# Fitting a helical minibinder to a DUF7698 protein

A loop phenylalanine offered its aromatic ring at one end of the binding site on the target, a bacterial DUF7698 domain-containing protein. An 80-residue minibinder laid two helices across this site.

Target sequence: MTRIELLDKAAENGTRFKDIDINPTFGAAYFYSIDAGNDLINFAEVIWDYDIDPILENCKRLGISEFTISSTFSSLITTIAELQKKGCTLDGLTEINSRYDDWKTGKKERIPAFKMSIAK

Starting binder: MSRLSRRERRRAQLRKEIRQLEERIAYVQQKITELENQLAFGTFESEDDREEAELELYFAKVDLNNYQKALEHVRRELAQ

In silico complex, binder last:
Amino acid sequence: MTRIELLDKAAENGTRFKDIDINPTFGAAYFYSIDAGNDLINFAEVIWDYDIDPILENCKRLGISEFTISSTFSSLITTIAELQKKGCTLDGLTEINSRYDDWKTGKKERIPAFKMSIAK
Amino acid sequence: MSRLSRRERRRAQLRKEIRQLEERIAYVQQKITELENQLAFGTFESEDDREEAELELYFAKVDLNNYQKALEHVRRELAQ
Repeated sequence: MTRIELLDKAAENGTRFKDIDINPTFGAAYFYSIDAGNDLINFAEVIWDYDIDPILENCKRLGISEFTISSTFSSLITTIAELQKKGCTLDGLTEINSRYDDWKTGKKERIPAFKMSIAK
Repeated sequence: MSRLSRRERRRAQLRKEIRQLEERIAYVQQKITELENQLAFGTFESEDDREEAELELYFAKVDLNNYQKALEHVRRELAQ
């Protein structure tokens, strides 16, 4: 099953993923999380404040109640705090597949990420 | 190893973030070029494969825009 078929199935009506009201940052995270072979959608590196509400709405609409967030940027703590204010719960630390190949090995590296749950 | 002030440690962290963003941007820019060439001159086994390449190109451009904005932000903070 192609990534396009998976995204179209998630939209439930056969409309192309990019043709529905999906936040672009959410879409990129979803696409690359499937590509990396992750069980949960992972939001990497950059999440802007104005993307948080649209991302959470997209998760709820698509039945996604858990996700991971990874970043080496100093803004990560602020992002997690904002997500908690929006009703998400910080579940703990886990490991995920990076979307980037390790420049030394050429393989996806296992990296740490925070697992979060979305309030129902 | 010499002890660094809080300001020097913060600036070192910002420079590290700049290098990481520059590496991400270079990676994504090369991926965009490869996808554009594939779409313009390549052959696809199916229309689904071509549409997947189009979608990947779209999301690569989303990533590039986000990384470029983040790089501008970090550079501005370092200049303070």

Each candidate was made from the working design, the best up to that point, and compared with it. All structures were modelled, and every verdict on binding was a prediction drawn from them, not a measurement.

## The loops around target F73 and R99

The first candidate combined E17T and Q20Y in helix 1. Binder E17 had rested against target F73 and hydrogen-bonded to target S74, while binder Q20 had hydrogen-bonded to target T72. In this variant, predicted recognition of the target was far poorer than in the starting design. No reliable bound arrangement emerged. Losing the hydrogen bonds may have mattered, but neither replacement could be blamed alone.

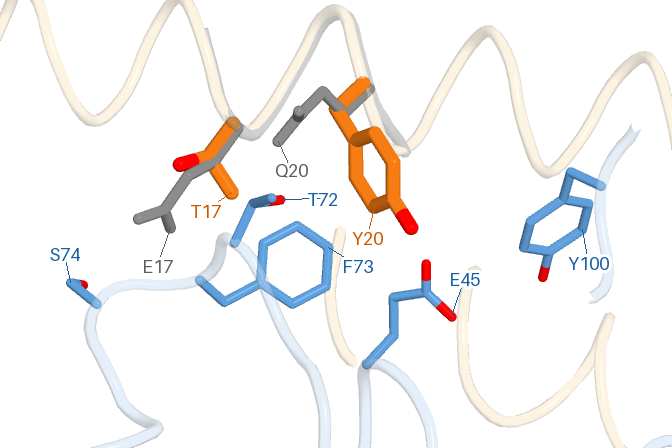
E17T and Q20Y laid onto the earlier pose near target T72, F73 and S74, with old side chains gray, new ones orange and target residues blue. Dashes in these pictures mark polar contacts in a single prediction; a bond that most other predictions lack is treated as absent in the text.

In helix 2, D63N replaced an aspartate that formed a salt bridge with target R99. Following this replacement, the modelled complex showed impaired binding. The asparagine only grazed target A28, Y32 and R99. Because it was similar in size but neutral, the missing charge was the likely cause.

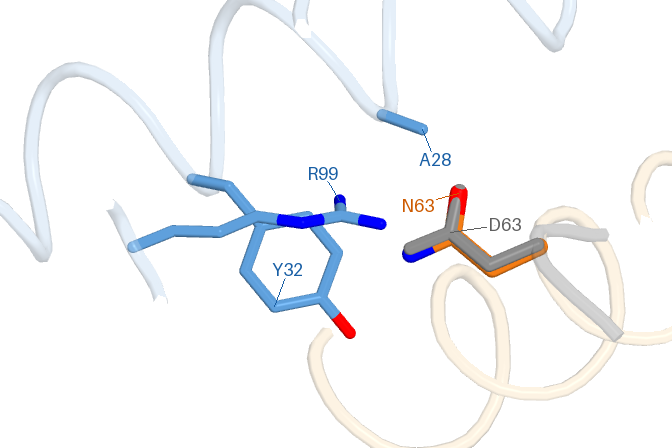
D63N beside target A28, Y32 and R99.

Q20I exchanged the glutamine bonded to target T72 for a branched hydrophobic residue. Introducing it left predicted affinity about unchanged, and it was not kept. The isoleucine scarcely reached T72, suggesting that this hydrogen bond was dispensable.

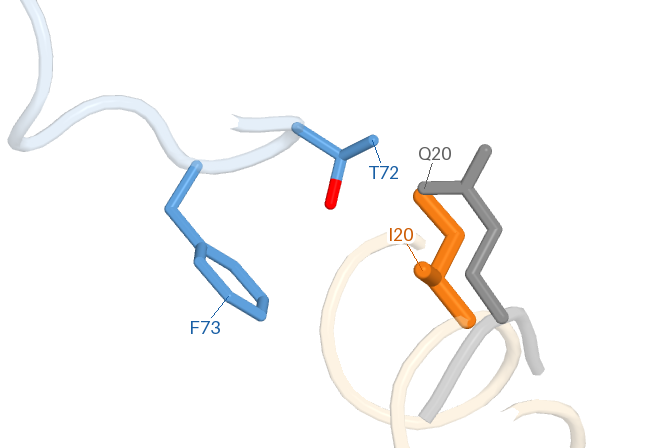
Q20I with target T72 and F73.

## The nonpolar surfaces around target F31 and W48

Y58M and F59E came together. Binder Y58 had only brushed target P24, whereas binder F59 had nestled among target F17, G27, A28, F31 and Y32. When introduced into this binder, the pair greatly impaired predicted binding. The candidate could not be placed with confidence, plausibly because burying a charge in a largely nonpolar patch is costly, though F59E was not tested alone.

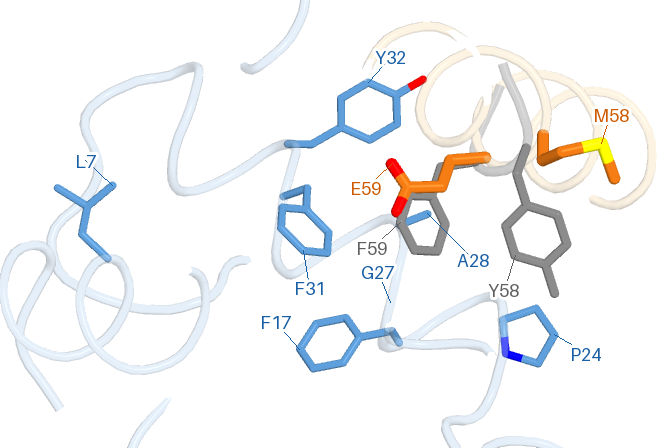
Y58M and F59E among target F17, P24, G27, A28, F31 and Y32.

L55W and Y58W enlarged a leucine lying against target L7 and F31 and the tyrosine near target P24. Together they weakened computed affinity. Binder W55 met target L7, R16 and F17 but no longer F31, and binder W58 also met target F17. The new packing apparently did not make up for what was displaced.

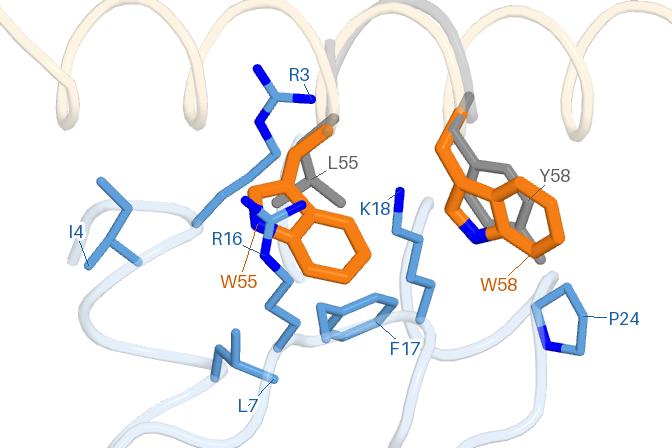
L55W and Y58W near target L7, R16, F17 and P24.

A70L lengthened an alanine that sat against target V46 and W48. With it swapped in, the binder was predicted to bind much like the working design, which stayed in place. The leucine also reached target F73, but binder N66 and Y67 lost their packing against target V46, perhaps cancelling the gain.

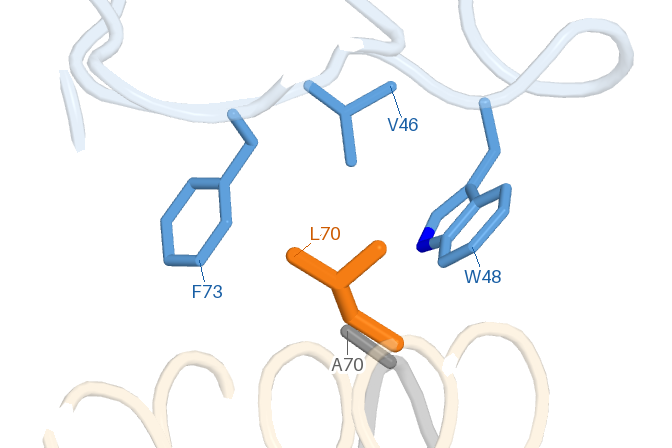
A70L with target V46, W48 and F73.

L21V shortened a side chain touching target F73, and V62I enlarged one touching target P24. In this variant, modelled recognition was poorer. Both positions kept their partners and binder I62 added target A28. However, binder N66 and Y67 lost contact with target V46, and N66 lost its hydrogen bond to target W48, hinting at a disturbed fit farther along the helix.

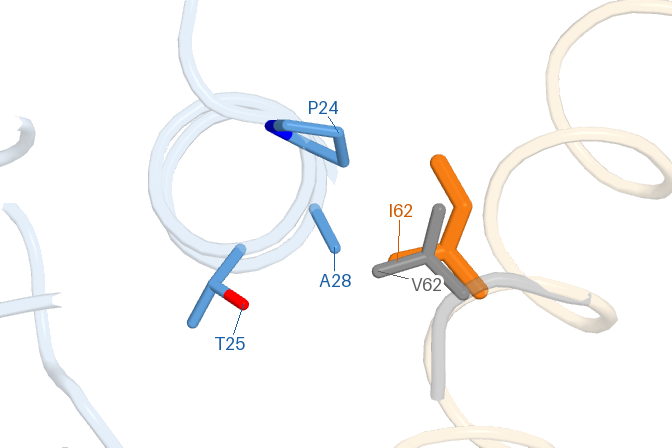
V62I beside target P24, T25 and A28.

## Target Y32 and the polar contacts

Q20I returned alongside E56D. The glutamine had bonded to target T72, and the glutamate had leaned on target F31. Following these replacements, the complex showed improved predicted binding, and this candidate became the working design. Binder I20 now touched target F73, while binder D56 kept its F31 contact and made backbone and side-chain hydrogen bonds to target Y32. Since Q20I alone had made little difference, the shorter acid probably supplied the gain, alone or in concert with it.

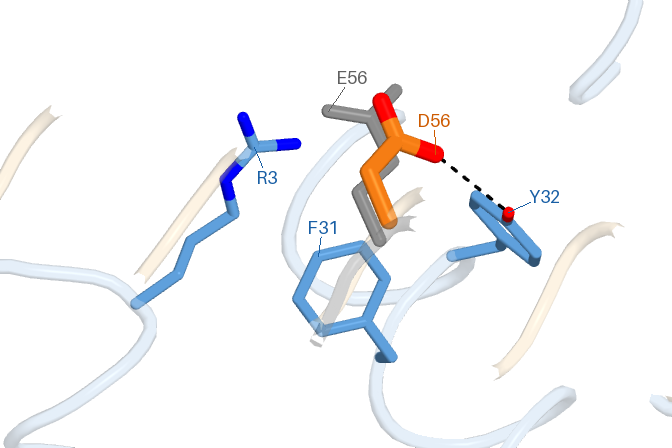
E56D with target R3, F31 and Y32.

E51I and D56V removed two acids: binder E51, by then against target I4, and D56, engaged with target F31 and Y32. Introducing them decreased expected affinity. Binder I51 packed against target L7, A11 and T15, while V56 retained only the F31 contact. The lost bonds to target Y32 offered a plausible, though not isolated, explanation.

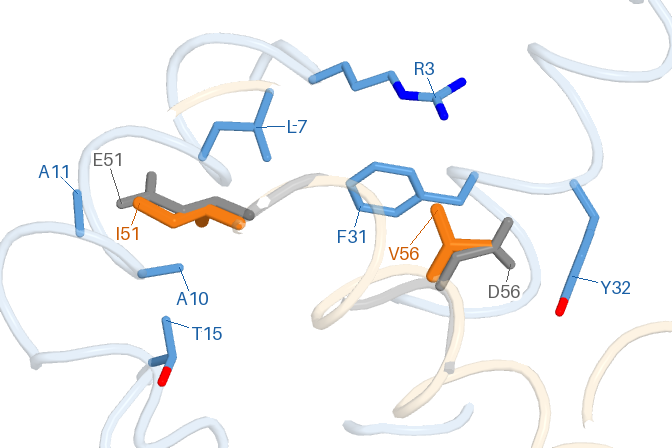
E51I and D56V near target L7, A11, T15, F31 and Y32, with the old binder laid onto the new pose.

The next candidate carried A60I and K69F. Binder A60 had made a backbone hydrogen bond to target Y32, and binder K69 had lain along target W48 while bonding to target Y50. Once introduced, the pair severely impaired modelled binding. The isoleucine kept the backbone bond and added packing on Y32. The phenylalanine still touched W48 but lost the Y50 bond, and binder N66 lost its bond to W48. Either the missing polar contacts or crowding at position 60 could have been responsible.

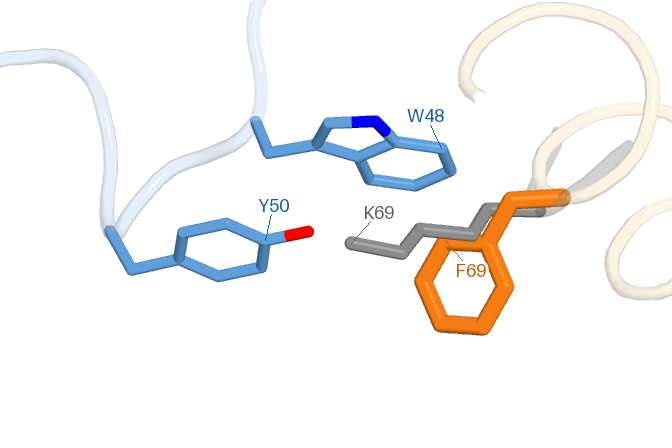
K69F beside target W48 and Y50.

I20Y and D63K altered the isoleucine on target F73 and the aspartate paired with target R99. They weakened predicted affinity sharply. The tyrosine merely skimmed target Y100, and the lysine lay against target Y32 with the salt bridge gone. A positive charge near arginine was probably unfavorable, although the tyrosine may have contributed.

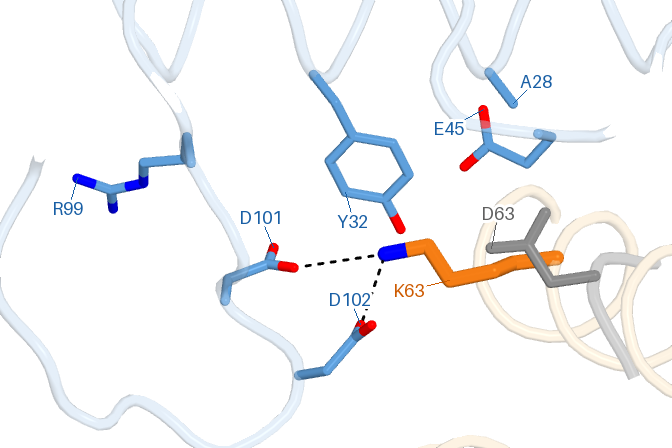
D63K among target Y32, E45 and R99.

## Packing around target F73

Q38K and V74L changed positions in helices 1 and 2 that had no steady contact with the target. With both swapped in, the candidate ended up a stronger predicted binder and became the working design. Binder K38 still had no consistent partner, while L74 reached target F73 and binder I20 shifted from there to target T72. The longer leucine was a plausible contributor, but the two replacements were never separated.

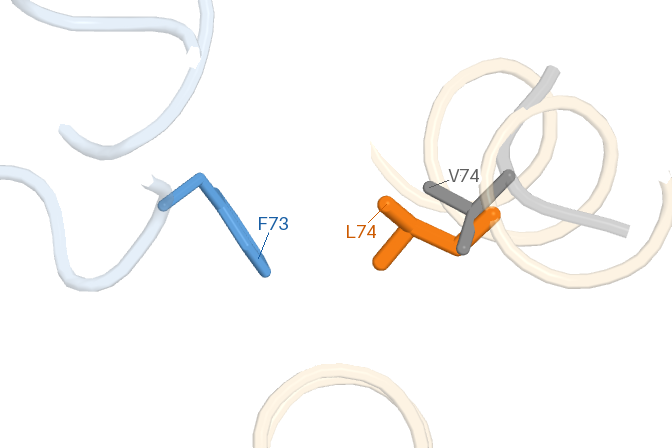
V74L with target F73.

A70L was then tried again, replacing the alanine against target V46 and W48. In this variant, computed recognition improved, and the leucine was carried forward. As before, it added target F73. This time binder N66 regained target V46 and binder I20 returned to F73, although binder L74 left that ring and binder R10 lost its bond to target S74. The leucine had the same partners in both attempts, so its benefit seemed to depend on the surrounding replacements.

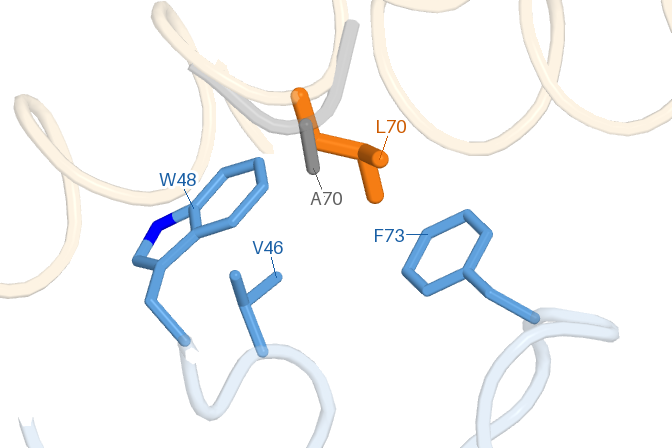
A70L among target V46, W48 and F73.

L21A trimmed another leucine resting on target F73. Following this replacement, the complex showed essentially unchanged predicted binding, and the working design kept its leucine. The alanine still touched the ring, and binder Y67 now did too, perhaps compensating for the lost bulk.

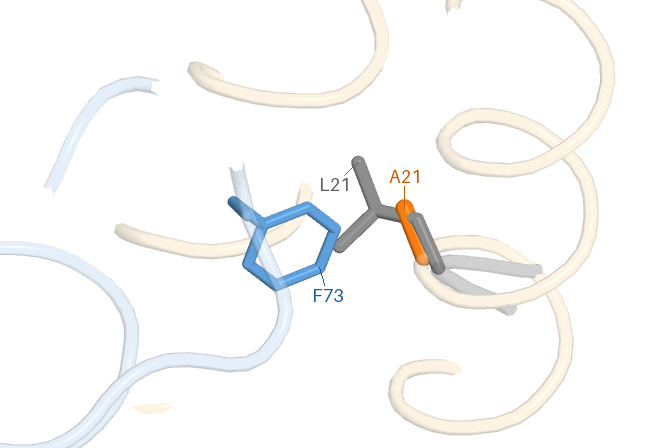
L21A beside target F73.

## Hydrogen bonds and charge across the site

A60S added a hydroxyl to the alanine whose backbone bonded to target Y32. Introducing it left expected affinity much the same, so it was not adopted. The serine kept that bond and added a side-chain bond to Y32, which may only have repaid the cost of taking the hydroxyl out of water.

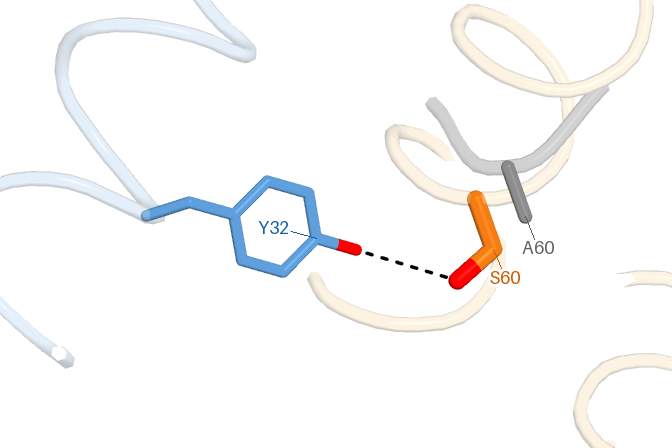
A60S with target Y32.

E17M and Y67L affected both helices. Binder E17 had engaged target F73 and S74, while binder Y67 had packed against target E45 and V46 and hydrogen-bonded to target Y100. When introduced together, they greatly impaired predicted binding. No dependable pose was found. Neither new side chain could reproduce the old hydrogen bonds, a likely reason for the decline.

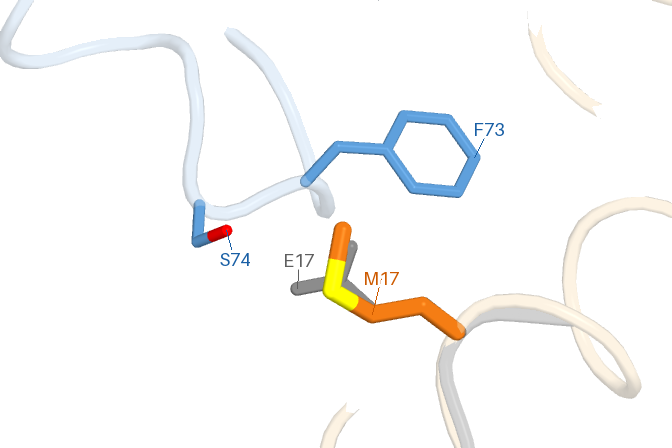
E17M laid onto the earlier pose beside target F73 and S74.

D63Q put a longer, neutral amide in place of the aspartate bridging to target R99. It weakened modelled affinity by a large margin. The glutamine hardly reached target Y32 or R99, and hydrogen bonds to Y32 from binder K31 and the backbone of D56 disappeared. As with asparagine and lysine here, the result pointed to a need for negative charge.

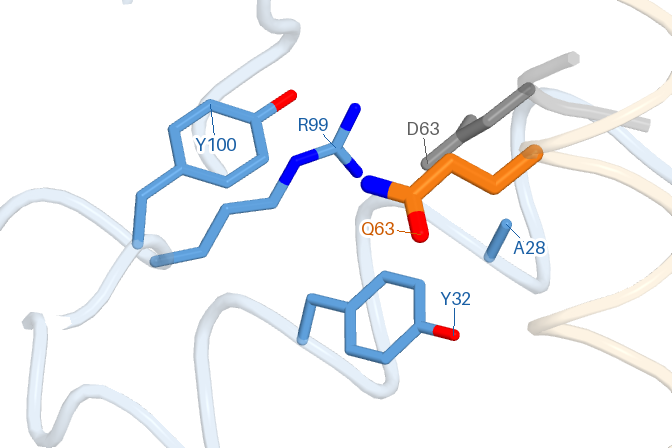
D63Q near target A28, Y32, R99 and Y100.

## The whole interface

The best design carried Q20I, Q38K, E56D, A70L and V74L, and was predicted to bind far better than the start, with a confidently modelled interface.

Final binder: MSRLSRRERRRAQLRKEIRILEERIAYVQQKITELENKLAFGTFESEDDREEAELDLYFAKVDLNNYQKLLEHLRRELAQ

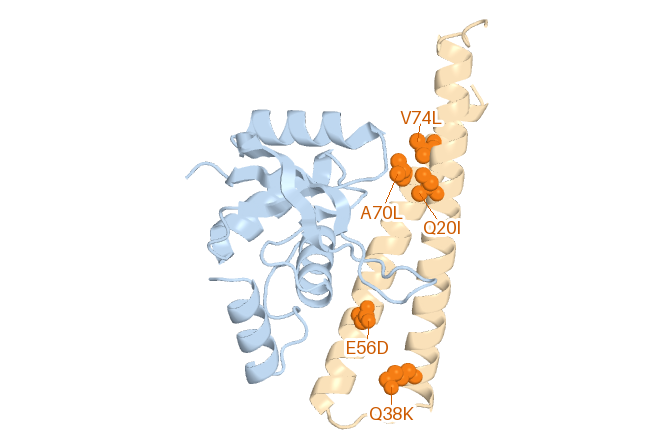
The final complex, with the target pale blue, the binder pale orange and side chains that differ from the start as orange spheres.

The predictions favored short acids on binder helix 2: most clearly D63, facing target R99, and probably D56, bonding to target Y32. They also favored aliphatic side chains around target F73, including a leucine at binder position 70 that spanned target V46 and W48, though it helped only after other replacements. Binder position 21 tolerated alanine, and position 60 tolerated serine.

On the less direct evidence of paired replacements, the predictions favored keeping aromatic F59 and aliphatic L55 of the binder against the patch around target F31. They likewise favored hydrogen-bonding side chains at binder E17, Y67 and K69, directed at target S74, Y100 and Y50, respectively. They argued against neutralizing or reversing the charge at position 63, placing a charge at 59, trading those polar side chains for nonpolar ones, or adding bulky rings merely to gain contacts.